Redesigning a nanobody against a DUF2147 protein

The surface covered by the nanobody was made mostly of beta strands, with a little loop at its margins. It mixed valine, threonine, leucine and cysteine with charged glutamate and arginine side chains. It belonged to a DUF2147 domain-containing protein from Lichenibacterium ramalinae, and the sequence used may represent just one domain.

Target sequence: MPCPRSLISGLVLSTVWFGSCAAGTAGAEGVWTREDGAGSVRIARCGDALCGHIVWLRDAAGPGRMGDRVFYDMKASAADRWSGSAHNPEDGRDYAGTMVLAGDRLVTEGCALGGLVCKTVRFLRRP

Starting nanobody: QVQLQESGGGLVQAGGSLRLSCAASGNDDDTASLGWYRQAPGKEREFVAAIRLLLPIKYADSVKGRFTISRDNAKNTVYLQMNSLKPEDTAVYYCASLNRRYWGQGTQVTVSS

Backbone model:
């Protein structure tokens, strides 16, 4: 009986169901350290968006303060992309912010002046 | 520090093409988003094109459809392909970081009619 009851398809569906683990491990929440070592931020939910606060600074006499909110209203636009606002304590400006999760890196870009002035910061996930 | 070096300028007849190059060196954050600006004699410097890390490429309206900005990450070099050149494209072309902190020395483009 040549049965496509190779209900192995059902088994495949079960294994695909565990594919949802990627969403939990690929999230932007957690502690992230700037690649230049200058500081770390904690990304966490704030309502239906993400916020980011400084949790460590290499230079305590610099422009940022522990607990400063540097990302806010970051709303998901794709599985690995958020858009919202960023505050840069170095220049005191707020930027239209984008953050993208790429493996163990979080890449952020903030732009002002109609997108003609941009700053980029790259982070690594803190273990 | 960041250094930006333009090349590829020259004299070309109207309707012709040139490709400008901007070789970048320095830290990755300051060279992540780069742009081209130009300054004609007696005029203010104006935006031409930008390649942004996380946002779409941006062009000035005057060059859309004629100019193409691109990037070779292995060489850390940004290109400006300029097609259908017009005499009003005559200018010194500058490569710059989009935080506007770092500027190249410029390369002359002259389009003769």
């Amino acid at each position: 009986m040549p049965c496509p009851r190779s209900l192995i398809s059902g088994l495949v569906l079960s294994t695909v169901w565990f594919g949802s683990c990627a969403a939990g491990t690929a999230g932007a929440e957690g502690v992230w350290t700037r690649e230049d070592g200058a500081g770390s931020v904690r990304i966490a939910r704030c309502g239906d968006a993400l916020c980011g606060h400084i949790v460590w600074l290499r230079d305590a006499a610099g422009p940022g303060r522990m607990g400063d909110r540097v990302f806010y209203d970051m709303k998901a636009s794709a599985a690995d992309r958020w858009s919202g606002s960023a505050h840069n304590p170095e220049d005191g400006r707020d930027y239209a912010g984008t953050m993208v999760l790429a493996g163990d890196r979080l890449v952020t870009e903030g732009c002002a002046l109609g997108g003609l002035v941009c700053k980029t910061v790259r982070f690594l996930r803190r273990p | 520090q960041v250094q930006l070096q333009e090349s590829g300028g020259g004299l070309v007849q109207a309707g012709g093409s040139l490709r400008l190059s901007c070789a970048a060196s320095g830290n990755d954050d300051d060279t992540a988003s780069l742009g081209w600006y130009r300054q004609a004699p007696g005029k203010e410097r104006e935006f031409v094109a930008a390649i942004r890390l996380l946002l779409p490429i941006k062009y000035a309206d005057s060059v859309k459809g004629r100019f193409t900005i691109s990037r070779d990450n292995a060489k850390n070099t940004v290109y400006l392909q300029m097609n259908s050149l017009k005499p009003e494209d005559t200018a010194v072309y500058y490569c710059a970081s989009l935080n506007r902190r770092y500027w190249g020395q410029g390369t002359q483009v002259t389009v003769s009619s």

All structures and binding effects here are model predictions, not experimental results. Residues are numbered sequentially along each chain, without an antibody numbering scheme.

In the starting model, the binder's CDR1 loop lay against target Thr120 and Arg122 and hydrogen-bonded to Glu109. CDR2 reached across the strands around target Glu109, CDR3 ran beside target Val117 and Cys118, and the binder's framework residue Phe47 rested on target Leu116. A script chose the substitutions, making each in the current lead, the best design up to that point.

The first candidate, L98F in CDR3, scored far below the starting design. Binder Leu98 had rested against target Cys118 and shared a backbone-to-backbone hydrogen bond with it. With phenylalanine, the nanobody could no longer be placed reliably on the target. The rigid ring may have been too bulky for a spot where the two main chains came so close.

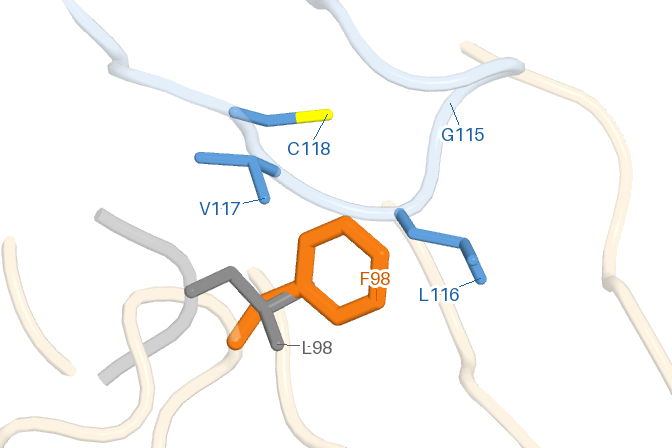
L98F beside target Gly115, Leu116, Val117 and Cys118, with the old side chain in gray, the new one in orange and the target's residues in blue. These views use one predicted model apiece and draw its polar contacts as dashes; the text goes by what most predictions agree on, which may be fewer bonds.

L54S, in CDR2, was predicted to be very harmful. The side chain of binder Leu54 had nestled among target Thr98, Val100, Val107, Thr108 and Glu109, while its backbone hydrogen-bonded to Arg81 and Glu109. The serine variant had no dependable binding pose. Small and polar, serine probably left this partly hydrophobic patch uncovered.

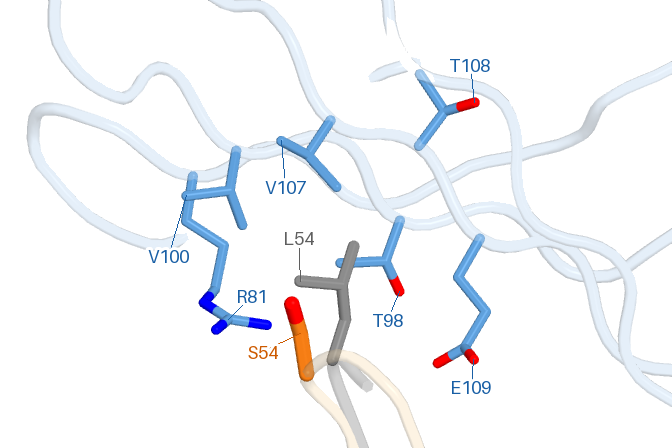
L54S, laid onto the earlier design's pose, with target Thr98, Val100, Val107 and Glu109.

The calculation also strongly disfavored L54M. Methionine is hydrophobic and close to leucine in size, yet the model could not settle on a complex. This suggested that the patch around target Val100 and Val107 needed leucine's compact, forked shape, which a longer, flexible chain could not supply.

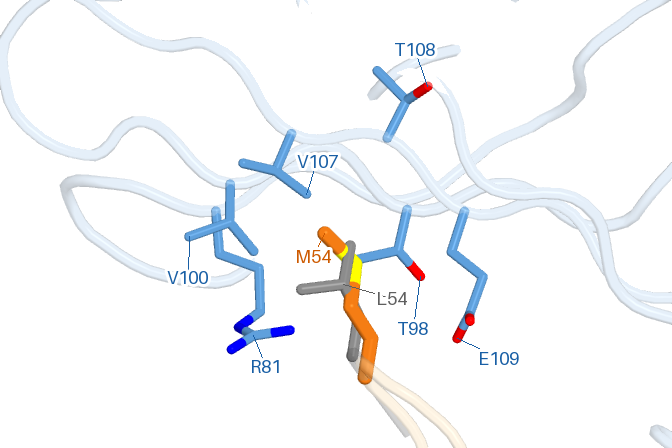
L54M among target Arg81, Thr98, Val100, Val107, Thr108 and Glu109.

D28R, in CDR1, was predicted to be helpful and became the current lead. Binder Asp28 had made a backbone hydrogen bond to target Arg122. Arginine gave that up, but lay against Arg122 and formed a salt bridge with target Glu35. Nearby, binder Asp29 gained contact with Arg122, while binder Leu53 lost touch with target Thr120. The new charge pair likely outweighed the cost of bringing a positive side chain near target Arg105 and Arg122.

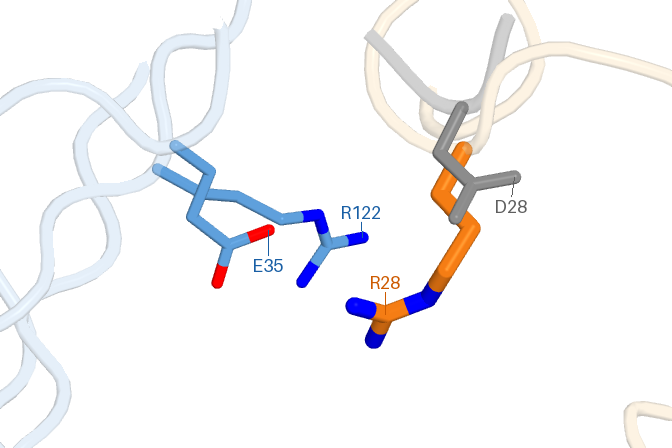
D28R with target Glu35 and Arg122.

L55S, in CDR2, scored far above the current lead and replaced it, with Arg28 carried along. Binder Leu55 had leaned on target Cys111. Serine instead hydrogen-bonded to target Glu109 through both its side chain and its backbone, and binder Leu53 regained its contact with target Thr120. A small hydroxyl side chain is a natural partner for a carboxylate, and apparently served better here than a hydrophobic contact.

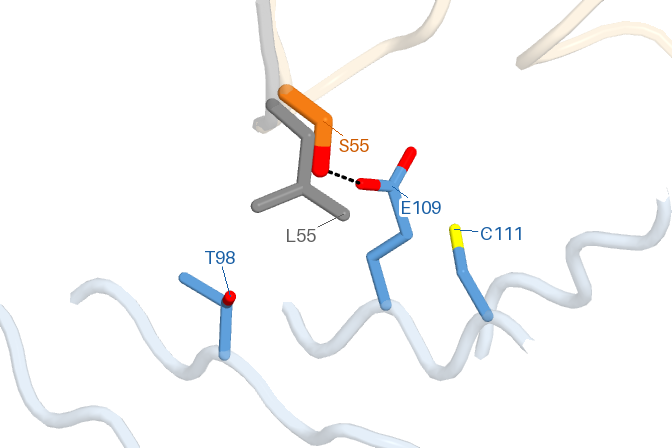
L55S with target Thr98, Glu109 and Cys111.

I57P was predicted to be harmless, scoring about level with the current lead, and was not kept. Neither isoleucine nor proline at this CDR2 position made lasting contact with the target. The loop seemed to accept proline's restricted backbone without gaining from it.

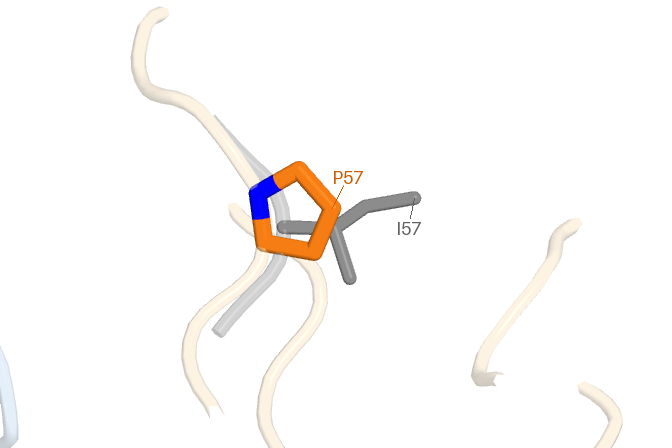
I57P, with no target residue close enough to be drawn.

R28Y was strongly disfavored by the calculation. Tyrosine still lay against target Arg122, but could not replace the salt bridge from binder Arg28 to target Glu35. Over in CDR3, binder Arg100 also lost contact with target Val117. Removing the repulsion from Arg122 was evidently not enough to compensate, which supported the idea that pairing with Glu35 was what made arginine useful.

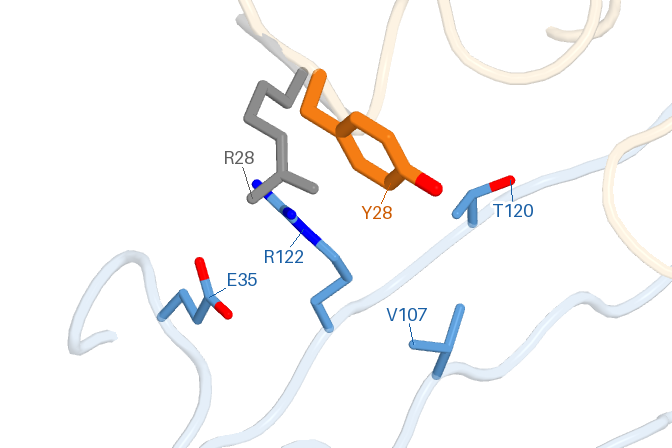
R28Y with target Glu35, Val107, Thr120 and Arg122.

With L54P, the design fell far below the current lead and lost any well-defined pose. Proline could not be expected to reach as far as binder Leu54 toward target Val100 and Val107. It also lacks a backbone NH and constrains the chain, which may have upset the hydrogen bonding to target Arg81 and Glu109.

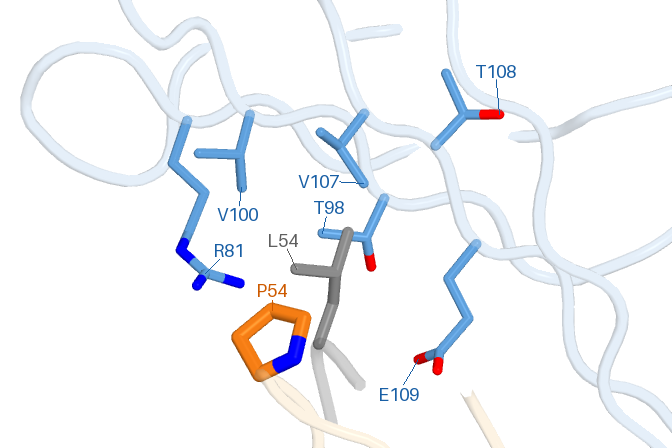
L54P, laid onto the earlier design's pose, with target Arg81, Val100, Val107 and Glu109.

The calculation weighed heavily against L98V. Valine still touched target Cys118 and added contact with Val117, but the backbone hydrogen bond between binder residue 98 and Cys118 disappeared. Valine branches right next to the main chain, and may have nudged CDR3 out of alignment with the target strand.

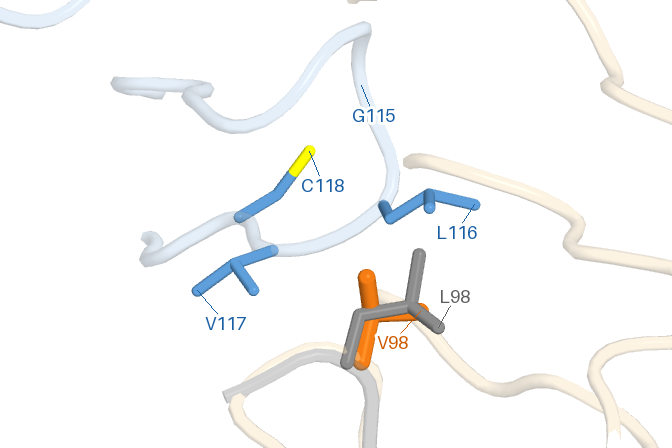
L98V with target Gly115, Leu116, Val117 and Cys118.

D29R, in CDR1, was predicted to be very harmful. Binder Asp29 had sat against target Thr120 and formed a salt bridge with Arg122. After the charge reversal, no trustworthy complex emerged. The likely cause was that attraction to Arg122 had turned into repulsion, right beside the binder's own Arg28. The same swap had been favored one position earlier, where target Glu35 was within reach.

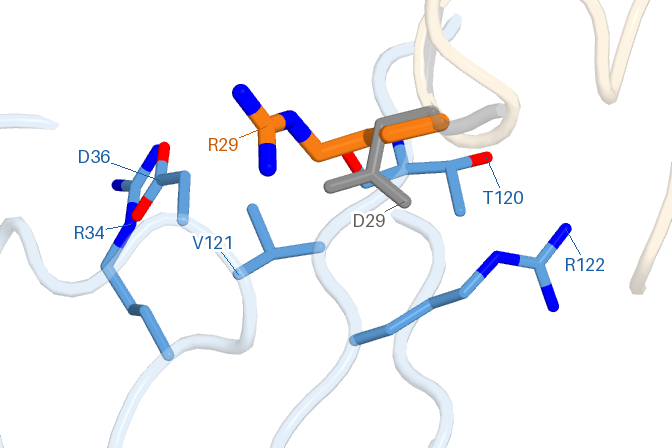
D29R, laid onto the earlier design's pose, with target Arg34, Asp36, Thr120 and Arg122.

R52T, in CDR2, scored far below the current lead. In that lead, binder Arg52 hydrogen-bonded to the backbone of target Gly115 and lay along Cys118. Threonine only grazed target Glu109 and Cys118, and binder Arg100 lost its contact with target Val117. The side chain was probably too short to do either of arginine's jobs.

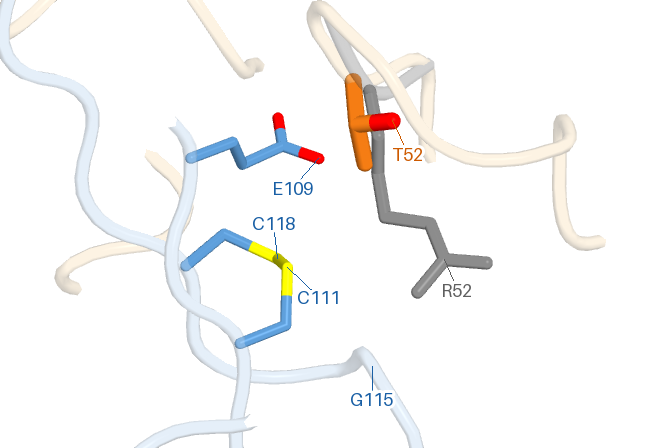
R52T with target Glu109, Cys111, Gly115 and Cys118.

L98I was strongly disfavored, although it only moved a branch within the side chain. Isoleucine touched target Leu116 and Cys118, but binder residues 98 and 99 both lost their backbone hydrogen bonds to Cys118, and binder Arg100 came away from target Val117. Like valine, isoleucine branches beside the backbone. Together with the phenylalanine result, this suggested that close pairing of the chains needed a side chain that was slim at its base and modest in bulk.

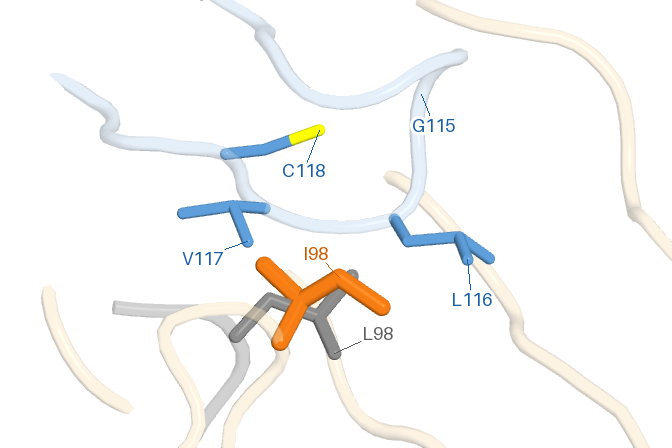
L98I with target Gly115, Leu116, Val117 and Cys118.

R100L, in CDR3, scored about the same as the current lead, which stayed in place. Leucine rested on target Val117 as binder Arg100 had, though binder Leu53 lost contact with target Thr120. The hydrocarbon part of either side chain could presumably cover the valine, with the charge adding little.

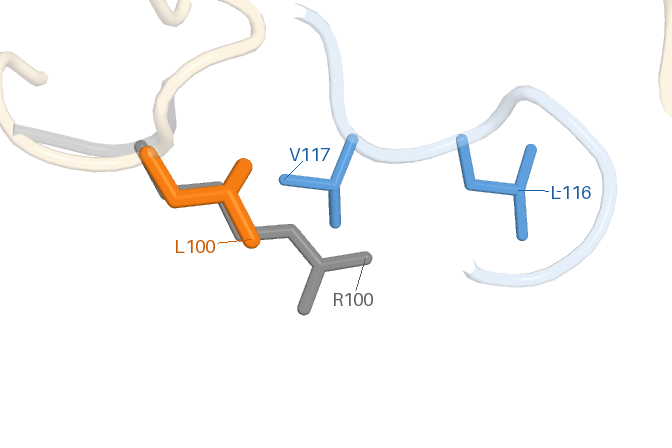
R100L with target Leu116 and Val117.

For R52H, the predicted effect was very harmful. Histidine kept the hydrogen bond to the backbone of target Gly115 and sat against that residue, but lacked binder Arg52's contact with target Cys118. That hydrogen bond alone therefore seemed insufficient. Arginine's length, its positive charge or both may have mattered, since histidine and threonine are shorter and largely uncharged.

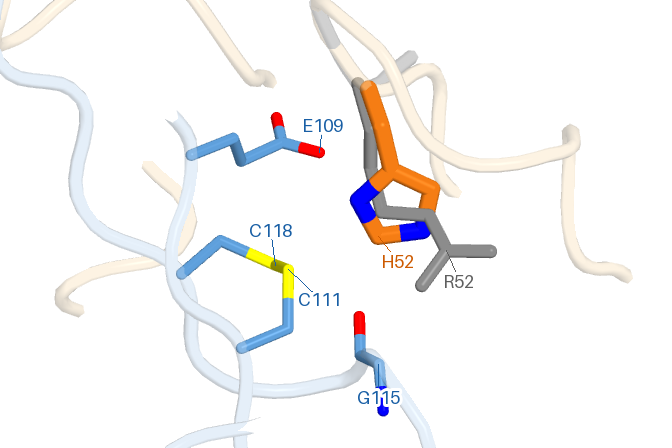
R52H with target Glu109, Cys111, Gly115 and Cys118.

L54W landed far below the current lead. The model gave no credible placement for the nanobody, so there were no new contacts to inspect. Tryptophan's broad ring system was probably too large for the space that binder Leu54 filled among target Thr98, Val100 and Val107.

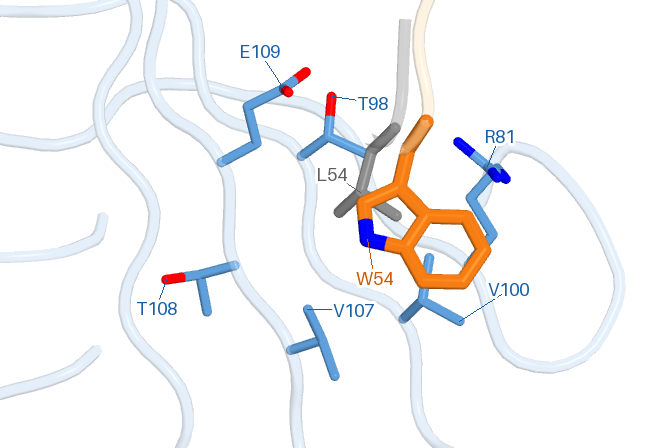
L54W, laid onto the earlier design's pose, with target Thr98, Val100, Val107 and Glu109.

The calculation strongly disfavored L54N. This variant did hold a pose, keeping the backbone hydrogen bonds to target Arg81 and Glu109 and adding hydrogen bonds to Thr98 and the backbone of Val107. It no longer made leucine's close side-chain contacts with target Val107 and Thr108, although binder Leu53 moved against Val107. Asparagine is forked much like leucine, which may explain why the pose survived, but burying a polar amide probably cost more than the new bonds returned. The site appeared to need both leucine's shape and its hydrophobicity.

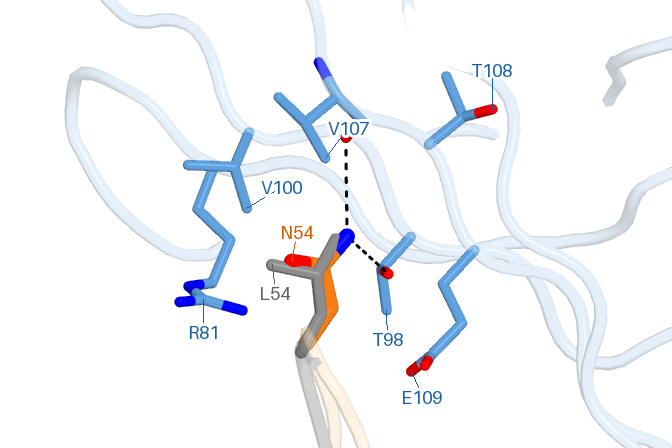
L54N with target Arg81, Thr98, Val100, Val107, Thr108 and Glu109.

K58L, in CDR2, was favored by the calculation and became the current lead. Binder Lys58 had been hydrogen-bonded to the backbone of target Gly114 and in contact with Leu116. Leucine gave up both and settled against target Gly115, while binder Leu53 lost contact with target Thr120. A nonpolar side chain may suit the exposed backbone of a glycine loop, but the contacts did not clearly explain the gain.

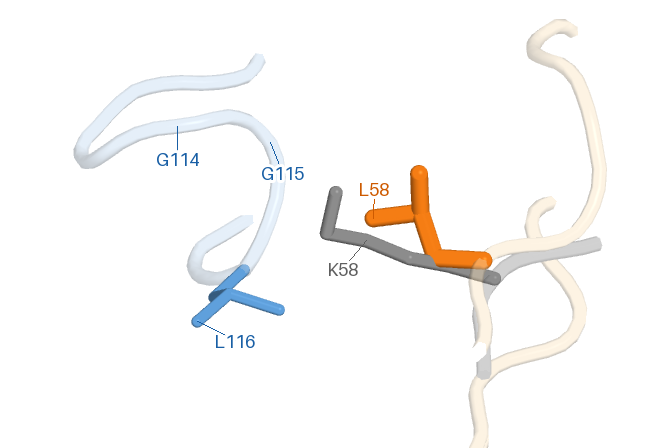
K58L with target Gly114, Gly115 and Leu116.

The best design overall carried D28R, L55S and K58L. It scored far above the starting nanobody, and its interface was predicted with confidence.

Final nanobody: QVQLQESGGGLVQAGGSLRLSCAASGNRDDTASLGWYRQAPGKEREFVAAIRLLSPILYADSVKGRFTISRDNAKNTVYLQMNSLKPEDTAVYYCASLNRRYWGQGTQVTVSS

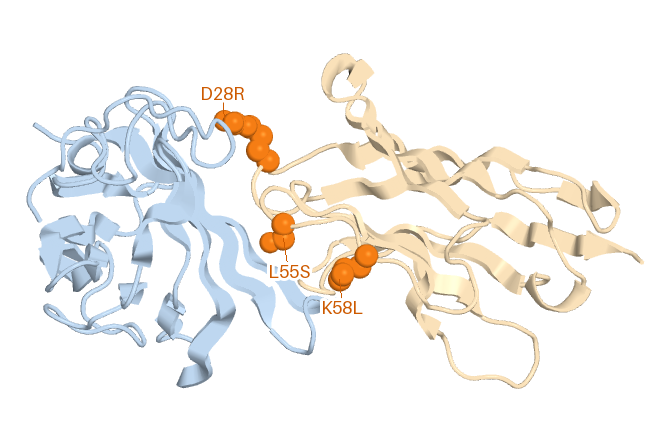
The whole final complex, with the target in pale blue, the binder in pale orange and the side chains that differ from the start as orange spheres.

For this target, the predictions favored an interface built on two binder leucines. Leu54 filled the patch around target Thr98, Val100 and Val107, where smaller, larger, more flexible and polar replacements all fared much worse. Leu98 sat where the CDR3 backbone paired with target Cys118, and neither an aromatic ring nor a branch next to the backbone was tolerated.

Around these, the predictions favored polar groups matched to specific partners: arginine at binder position 28 for target Glu35, aspartate at 29 for Arg122, a small hydroxyl at 55 for Glu109, and a long arginine at 52 spanning Gly115 and Cys118. Leucine was preferred to lysine at binder position 58, beside the target's glycine loop, while positions 57 and 100 each accepted the one alternative tried. The changes to avoid were reversing the charge at 29, giving up the salt bridge at 28, shortening the side chain at 52, and treating other hydrophobic residues as stand-ins for leucine at 54 or 98.